# Editing a minibinder against an ASCH domain-containing protein

The target is an ASCH domain-containing protein from Gammaproteobacteria.

Target sequence: MKALSIRQPWAWLIVNGFKGVENRSWHTKYRGPILVHAAKGLTRREYDEAYRFVEGIDPLLAGMIPSFEVILRGGIVGFTHIINSVDQATADPWFVGPKGFILSTSGVLPFTPLKGRLSFFETGLGLSPRNKSFVLVPEEEL

Starting binder: MSIVEILEKILKILAKRLNELKEIIKNTGSASSAEETDILAKLFKIIYKLRKRAKKQEKEEKQ

Structure prediction before any mutation:
């Protein structure tokens, strides 16, 4: 499956279904599922700034974000779906722009360490049902 | 009391309990607290979505 690398805590907000927009400087014509890769890079200053941004939207939600020390980074954390790519999303507090990917149908996955890449990248992994959820497996096994 | 106000009260109760459970798990590793956390976190997501939908409906009716 195709993946996109997203910095924390934004990746966490997306896979848990709280954030329905991913801000980028570029448009995409891609529509469909993506794996969400939590980028490895994150400073405490960046985390704190993100926390304050979320707090401005909803303090109760900000309190749900994992702390800087424990938030998972450097791997796949879940999935979502790109349903549109827009220049404006006036009613969405998560839209900062200049472009935004509109997301739908998100889910959390068990953490799978993986090196991230710029833009969309192929992982060679796919979703396999396991009990009441999904796990990532090599696409050869699907 | 409006539907939005009811849902906000529920979210506050869930957030308070979820934060208490974080401390219990951190201090004790309680398996029952971890199970309760999983259940309540799922409920928080559902209620959060319902409040968002209810707020959107109120704005549309005001127009």
């Amino acid at each position: 499956m195709k993946a996109l690398s997203i910095r924390q805590p934004w990746a966490w907000l997306i896979v848990n279904g709280f954030k329905g927009v991913e801000n980028r400087s570029w448009h995409t014509k891609y529509r469909g599922p993506i794996l969400v890769h939590a980028a490895k890079g994150l400073t405490r200053r960046e985390y704190d700034e993100a926390y304050r941004f979320v707090e401005g939207i909803d303090p109760l939600l900000a309190g749900m974000i994992p702390s800087f020390e424990v938030i998972l980074r450097g791997g796949i954390v879940g999935f979502t779906h790109i349903i549109n790519s827009v220049d404006q999303a006036t009613a969405d507090p998560w839209f900062v722009g200049p472009k935004g990917f509109i997301l739908s149908t998100s889910g959390v996955l068990p953490f799978t360490p993986l090196k991230g890449r710029l833009s969309f990248f192929e992982t060679g992994l796919g979703l396999s049902p396991r009990n009441k959820s999904f796990v990532l497996v090599p696409e050869e096994e699907l | 009391m409006s539907i939005v106000e009811i849902l906000e009260k529920i979210l506050k109760i869930l957030a308070k309990r979820l934060n208490e459970l974080k401390e219990i798990i951190k201090n004790t590793g309680s398996a029952s607290s971890a199970e309760e956390t999983d259940i309540l976190a799922k409920l928080f997501k559902i209620i959060y979505k319902l409040r968002k939908r209810a707020k959107k409906q109120e704005k549309e009716e005001k127009q």

All structures here, and all judgments of whether an edit strengthens, weakens or preserves binding, come from computation rather than measurement.

## 1. K22L and Y48F

The starting binder is the first template, the design to beat. Its K22, on helix 1, hydrogen-bonds to the backbone of target G63. Its Y48, on helix 2, rests against target F18 and L61 and hydrogen-bonds to D58.

The variant is predicted to bind more weakly and is set aside. L22 finds no lasting partner, while F48 keeps the ring contacts. Either lost hydrogen bond could contribute.

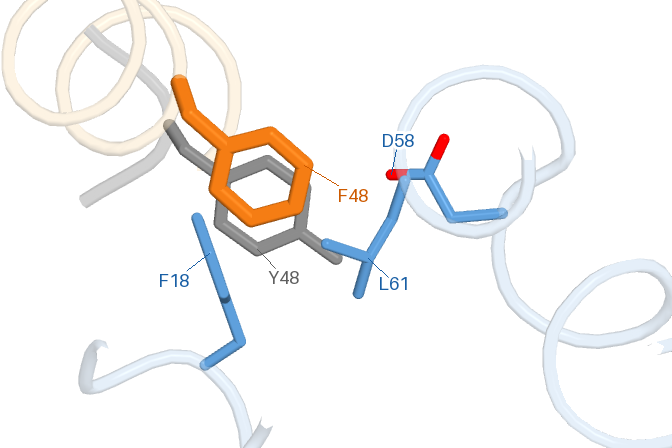
Y48F beside target F18, D58 and L61, with the old side chain gray, the new one orange and target residues blue. In every panel, a dashed line is a polar contact in that particular model; the text counts only contacts that most of the models share.

## 2. K22Y and S33A

Tyrosine replaces the lysine bonded to target G63, and alanine replaces S33, a helix 2 residue outside the interface.

Predicted binding is improved, and this variant becomes the template. Y22 hydrogen-bonds to the backbone of target M64 and lies against P66 and V70. Binder E8 now meets target L60, while binder A15 and N19 engage target G63. Since A33 remains unengaged, the ring's fit to a nonpolar patch is the likelier cause, though it is not tested alone.

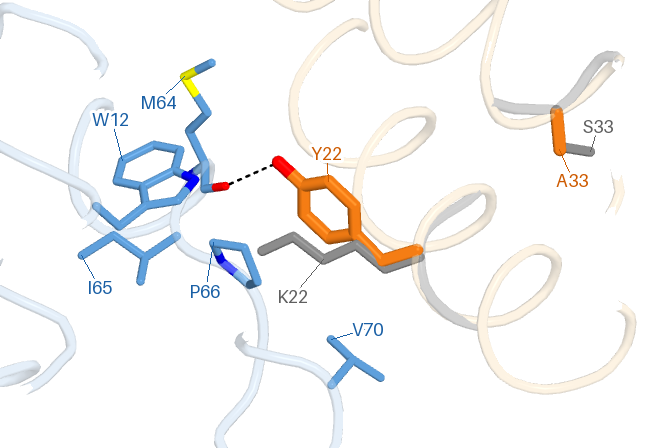
K22Y and S33A with target M64, P66 and V70, the earlier binder overlaid on the variant's pose.

## 3. Y48K

Binder Y48 touches target F18, D58 and L61, offering its hydroxyl to D58.

The edit is predicted to diminish binding sharply, and no reliable complex emerges. Lysine could in principle pair with the aspartate, but it probably cannot replace a broad ring against the hydrophobic residues.

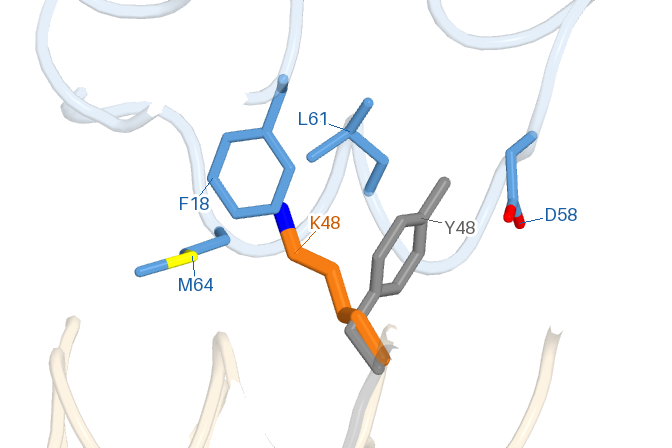
Y48K overlaid on the template's pose, near target F18, D58 and L61.

## 4. E23V, F44Y and Y48I

On helix 1, E23 grazes target S67 and V70. On helix 2, F44 contacts target F18 and M64, one turn from Y48 and its partners.

Predicted binding is greatly reduced, with no dependable pose. Losing the ring at 48 is a plausible cause, as with lysine, but the other edits may share responsibility.

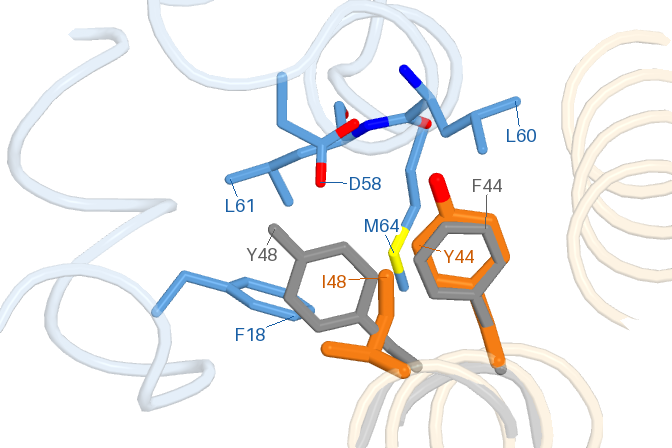
F44Y and Y48I overlaid on the template's pose, near target F18, D58, L61 and M64.

## 5. L11E, Y22L and R51Y

Binder L11, on helix 1, brushes target L60. Binder Y22 covers target P66 and V70, and R51, on helix 2, forms a salt bridge with target D58.

The combination is predicted to be neutral, so the template stays. The binder shifts: E11 bonds to the backbone of target M64, L22 reaches target P66, V70 and L72, and Y51 meets target L60. These contacts may offset the lost salt bridge and ring.

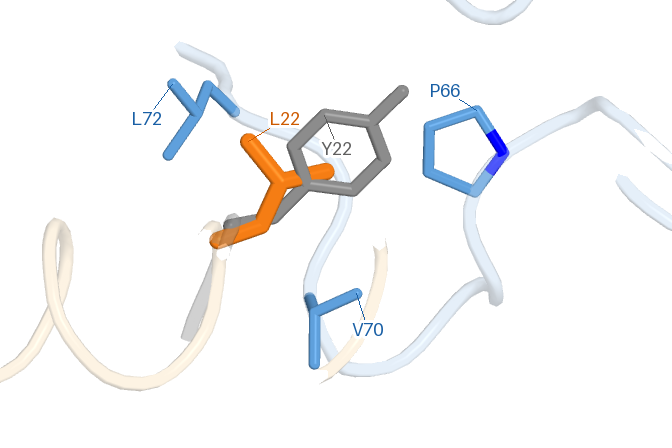
Y22L with target P66, V70 and L72, the template overlaid on the variant's pose.

## 6. A15D, K26S and K45H

On helix 1, A15 touches target G63 and K26 touches target V70. On helix 2, K45 hydrogen-bonds to target N16 and lies along F18.

The variant is predicted to bind far more weakly and cannot be placed with confidence. Burying a charge at 15 or shortening either lysine could be costly, but the effects cannot be separated.

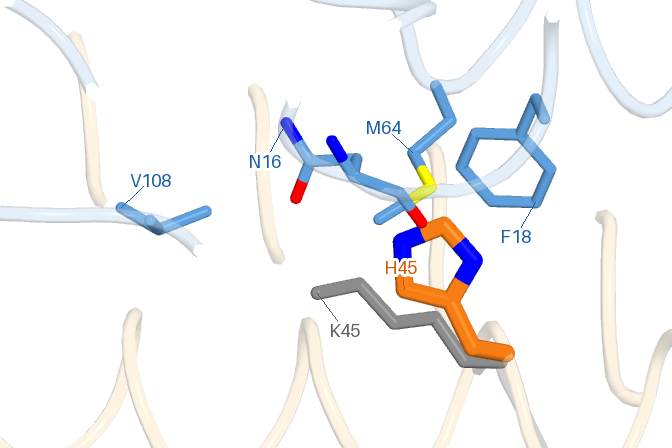
K45H overlaid on the template's pose, near target N16 and F18.

## 7. E8V and Y22L

Binder E8, early in helix 1, leans on target L60, while Y22 holds the target's M64 backbone, P66 and V70.

The pair is predicted to be strongly deleterious, leaving no trustworthy pose. Variant 5 tolerates L22, so its effect may depend on accompanying edits, or valine, a poor helix former, may do the harm.

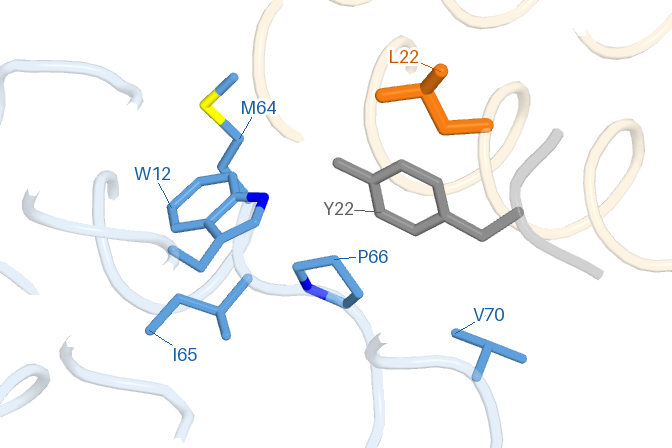
Y22L overlaid on the template's pose, near target M64, P66 and V70.

## 8. K26H

Binder K26, late in helix 1, rests on target V70.

This edit is predicted to boost binding and joins the template. H26 touches the same valine, so the contacts do not explain the gain. A compact, mostly uncharged ring may suit that nonpolar neighbor better.

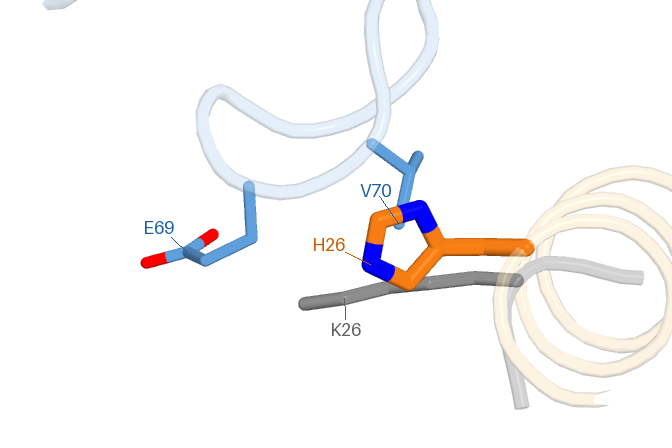
K26H beside target E69 and V70.

## 9. N19K, I39T and I47L

Binder N19, on helix 1, hydrogen-bonds to the backbone of target G63. Neither helix 2 isoleucine has a stable target partner.

Predicted binding is steeply reduced. K19 only skims target G63 and I65, binder A15 loses its contact, and T39 and L47 stay unengaged. A long, charged side chain may fit poorly at 19, although indirect effects from helix 2 remain possible.

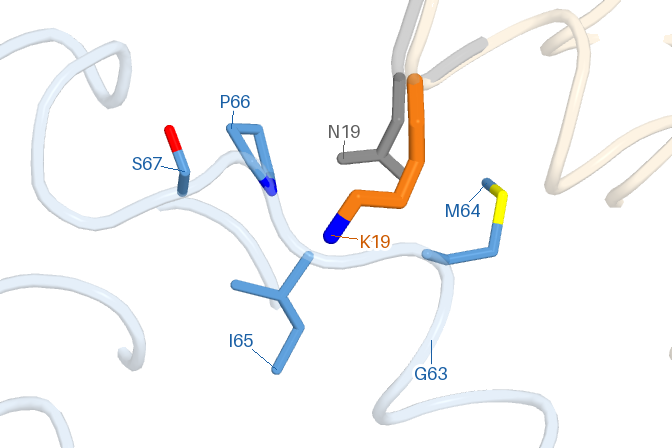
N19K beside target G63, M64 and I65.

## 10. A15I, L18M and Y22R

Along helix 1, A15 meets target G63, L18 meets target M64, and Y22 engages the target's M64 backbone and P66.

Predicted binding is essentially unchanged, and the template stands. I15 spreads over target L60, G63 and M64, while M18 and R22 preserve their predecessors' contacts. Arginine's flat, hydrogen-bonding end apparently can substitute for tyrosine in this setting.

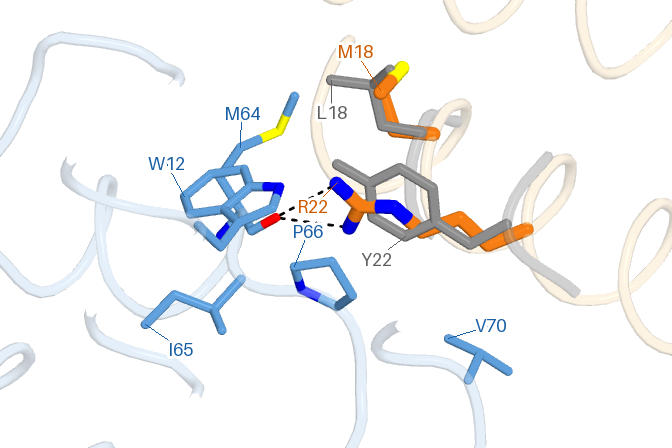
Y22R and L18M near target W12, M64 and P66.

## 11. F44Y and Y48F

These edits move a hydroxyl between two binder rings that both touch target F18. In the template, Y48 uses it to bond to target D58.

The swap is predicted to diminish binding. Both rings keep their packing and Y44 bonds to the backbone of target L60, but the D58 hydrogen bond and binder A15's contact disappear. The hydroxyl seems better accommodated at 48, though neither edit is isolated.

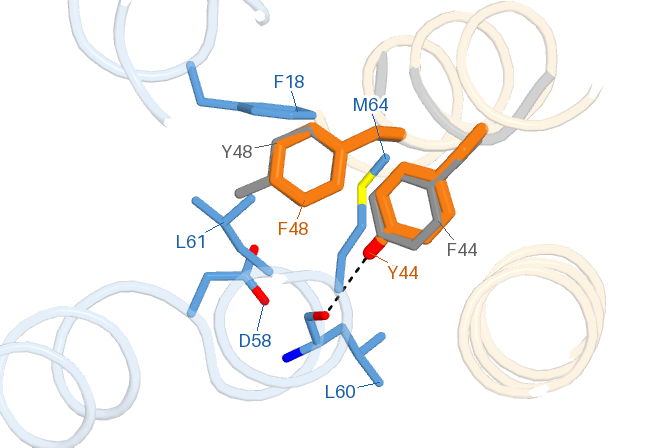
F44Y and Y48F with target F18, D58, L60 and M64.

## 12. L18A, I39T and A41T

Binder L18 presses on target M64, which A41 only grazes from helix 2. Binder I39 lies outside the interface.

The variant is predicted to bind more tightly and becomes the template. Binder A15, A18 and T41 all contact target M64, while T39 remains unengaged. Binder F44 gains target L61, and K45 moves its hydrogen bond to the backbone of target N16. Less bulk on one helix and more on the other may seat the methionine better.

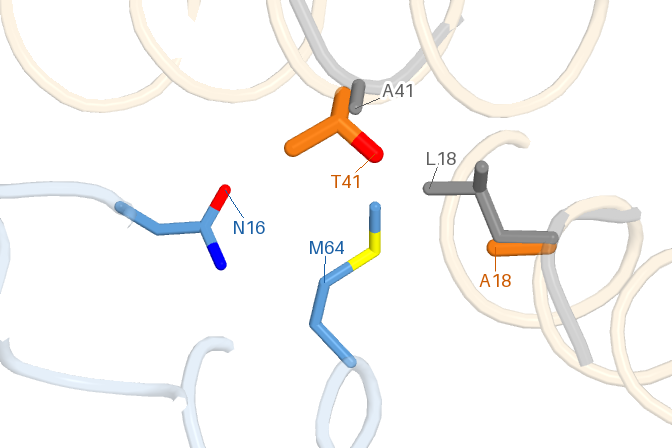
L18A and A41T with target N16 and M64.

## 13. I10Q and L11M

On helix 1, I10 has no regular target partner and L11 lightly touches target L60.

The edits are predicted to be neutral and are not kept. M11 settles against that leucine and Q10 stays free. Binder K45 and Y48 lose their hydrogen bonds, which added packing may balance.

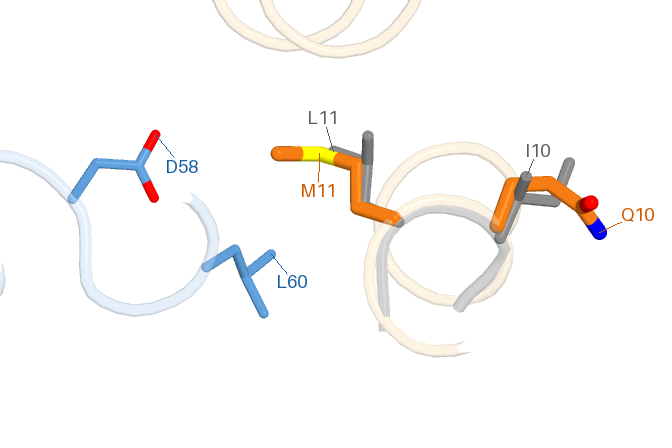
L11M and I10Q with target D58 and L60.

## 14. E35R

Binder E35, early in helix 2, makes no sustained contact with the target.

Predicted binding is about the same, so the template is retained. R35 is equally unengaged, which probably explains why reversing the charge matters little.

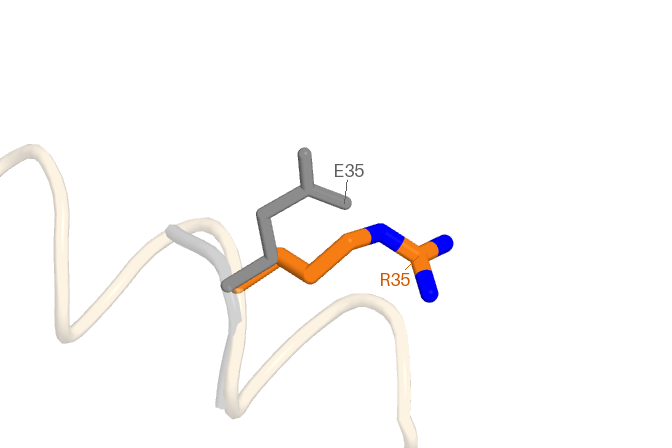
E35R, with no target residue near enough to draw.

## 15. E8Y, L11E and N19T

Binder E8 and, more faintly, L11 touch target L60, while N19 bonds to the backbone of target G63.

This set is predicted to be neutral and is not adopted. Y8 and E11 both lie against target L60, with E11 near the like charge of target D58. The hydrogen bonds from binder positions 19 and 48 vanish, but Y22 gains packing on target M64 and I65, perhaps compensating.

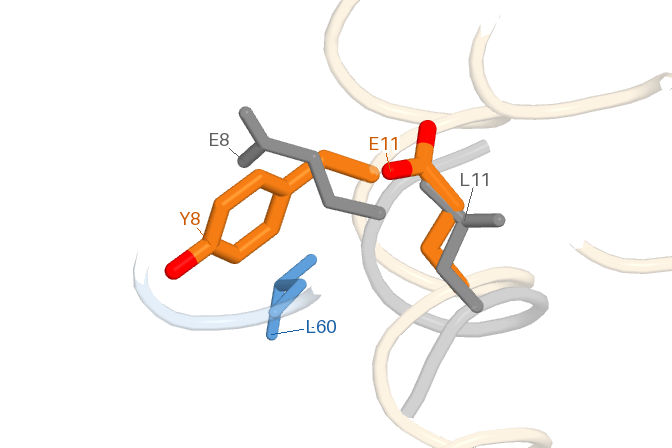
E8Y and L11E beside target L60.

## 16. Y22Q and H26F

Binder Y22 engages the target's M64 backbone and P66, and H26 sits on target V70.

The pair is predicted to be deleterious. Q22 still touches target P66 but bonds to the S67 backbone, F26 moves to target E69, and binder T41 loses target M64. A looser hold on M64 and V70 may account for the decline.

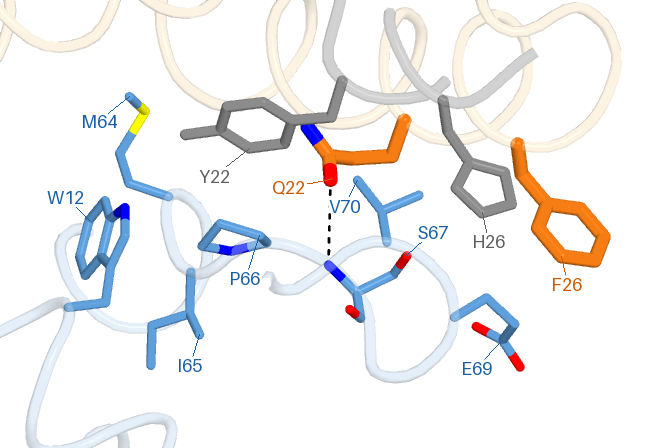
Y22Q and H26F with target M64, P66, S67, E69 and V70.

## 17. K9L and A31E

Neither K9 on helix 1 nor A31 on helix 2 consistently touches the target.

Predicted binding is effectively unchanged, and the edits are dropped. Both new side chains also miss the target, the likely reason they are tolerated.

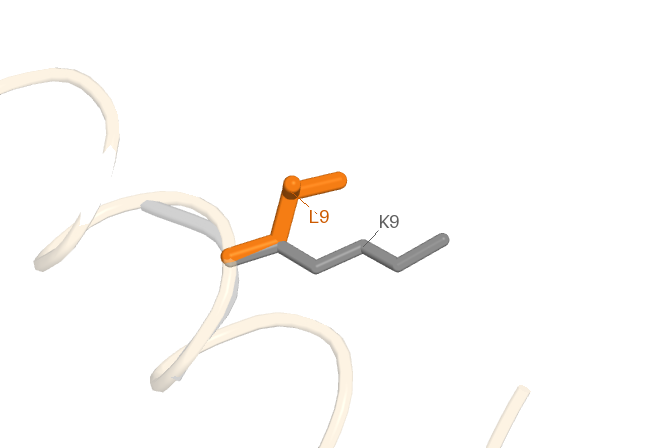
K9L, with no target residue within drawing range.

## 18. K62R

Binder K62 lies at the end of helix 2, without a target partner.

The edit is predicted to be neutral, leaving the template in place. Arginine keeps the charge and adds no contact, so the target presumably sees little difference.

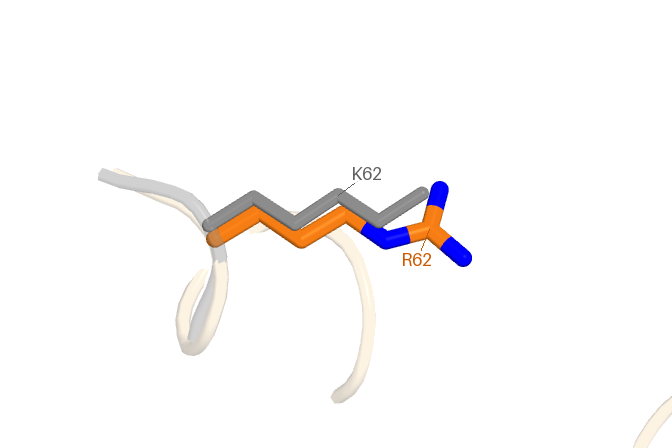
K62R, with no target residue close enough to show.

## 19. L11F and L14S

On helix 1, L11 brushes target L60 and L14 brushes target M64.

The variant is predicted to bind much more weakly, and its placement is uncertain. Such faint contacts hardly explain the loss. Serine may destabilize the binder's helices, or phenylalanine may crowd the interface.

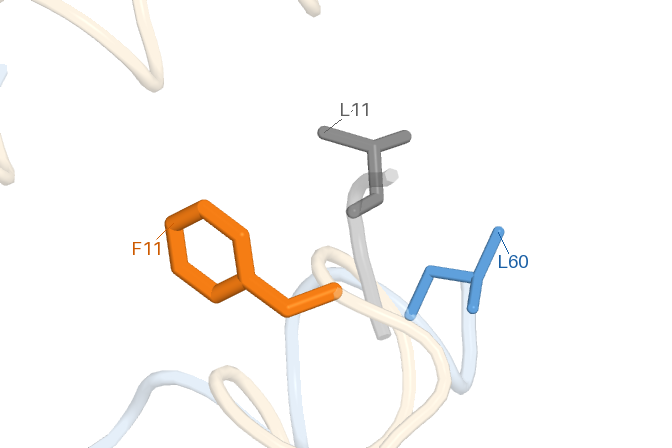
L11F overlaid on the template's pose, near target L60.

## The final design

The best design is variant 12, which carries L18A, K22Y, K26H, S33A, I39T and A41T. It is predicted to bind far more tightly than the starting binder, with a confidently modelled interface.

Final binder: MSIVEILEKILKILAKRANELYEIIHNTGSASAAEETDTLTKLFKIIYKLRKRAKKQEKEEKQ

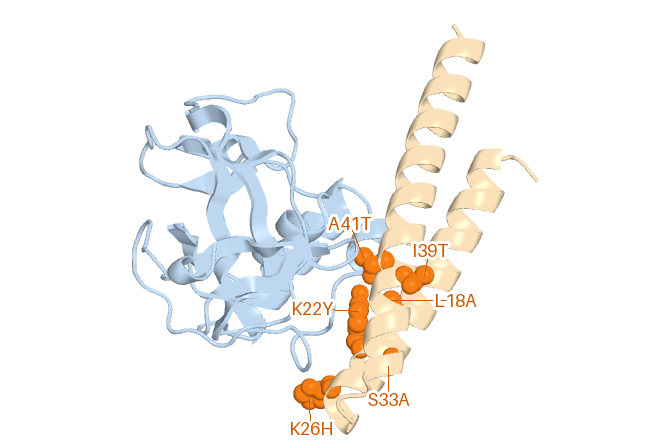
The final complex, with the target pale blue, the binder pale orange and side chains that differ from the start as orange spheres.

## What this target wants from a binder

The predictions favor two helices that meet around target M64 and cover its nonpolar neighbors. On helix 2, they favor aromatic F44 and Y48 against target F18 and L61, with lysine at 48 the clearest single edit to avoid. The best design also keeps K45 at target N16 and R51 at target D58, although one neutral variant does without that salt bridge.

On helix 1, they favor a side chain at 22 that both covers target P66 and bonds to the M64 backbone, as tyrosine and arginine do. Histidine is preferred to lysine at 26, beside target V70. Small A18 and T41, introduced together, suit target M64, and N19 suits the backbone of target G63.

Variants bearing aspartate at 15, lysine at 19, or phenylalanine at 11 with serine at 14 are predicted to fare badly, though none of these edits is tested alone. Binder positions 9, 31, 35 and 62 lie outside the interface and accept the edits tried with little predicted effect.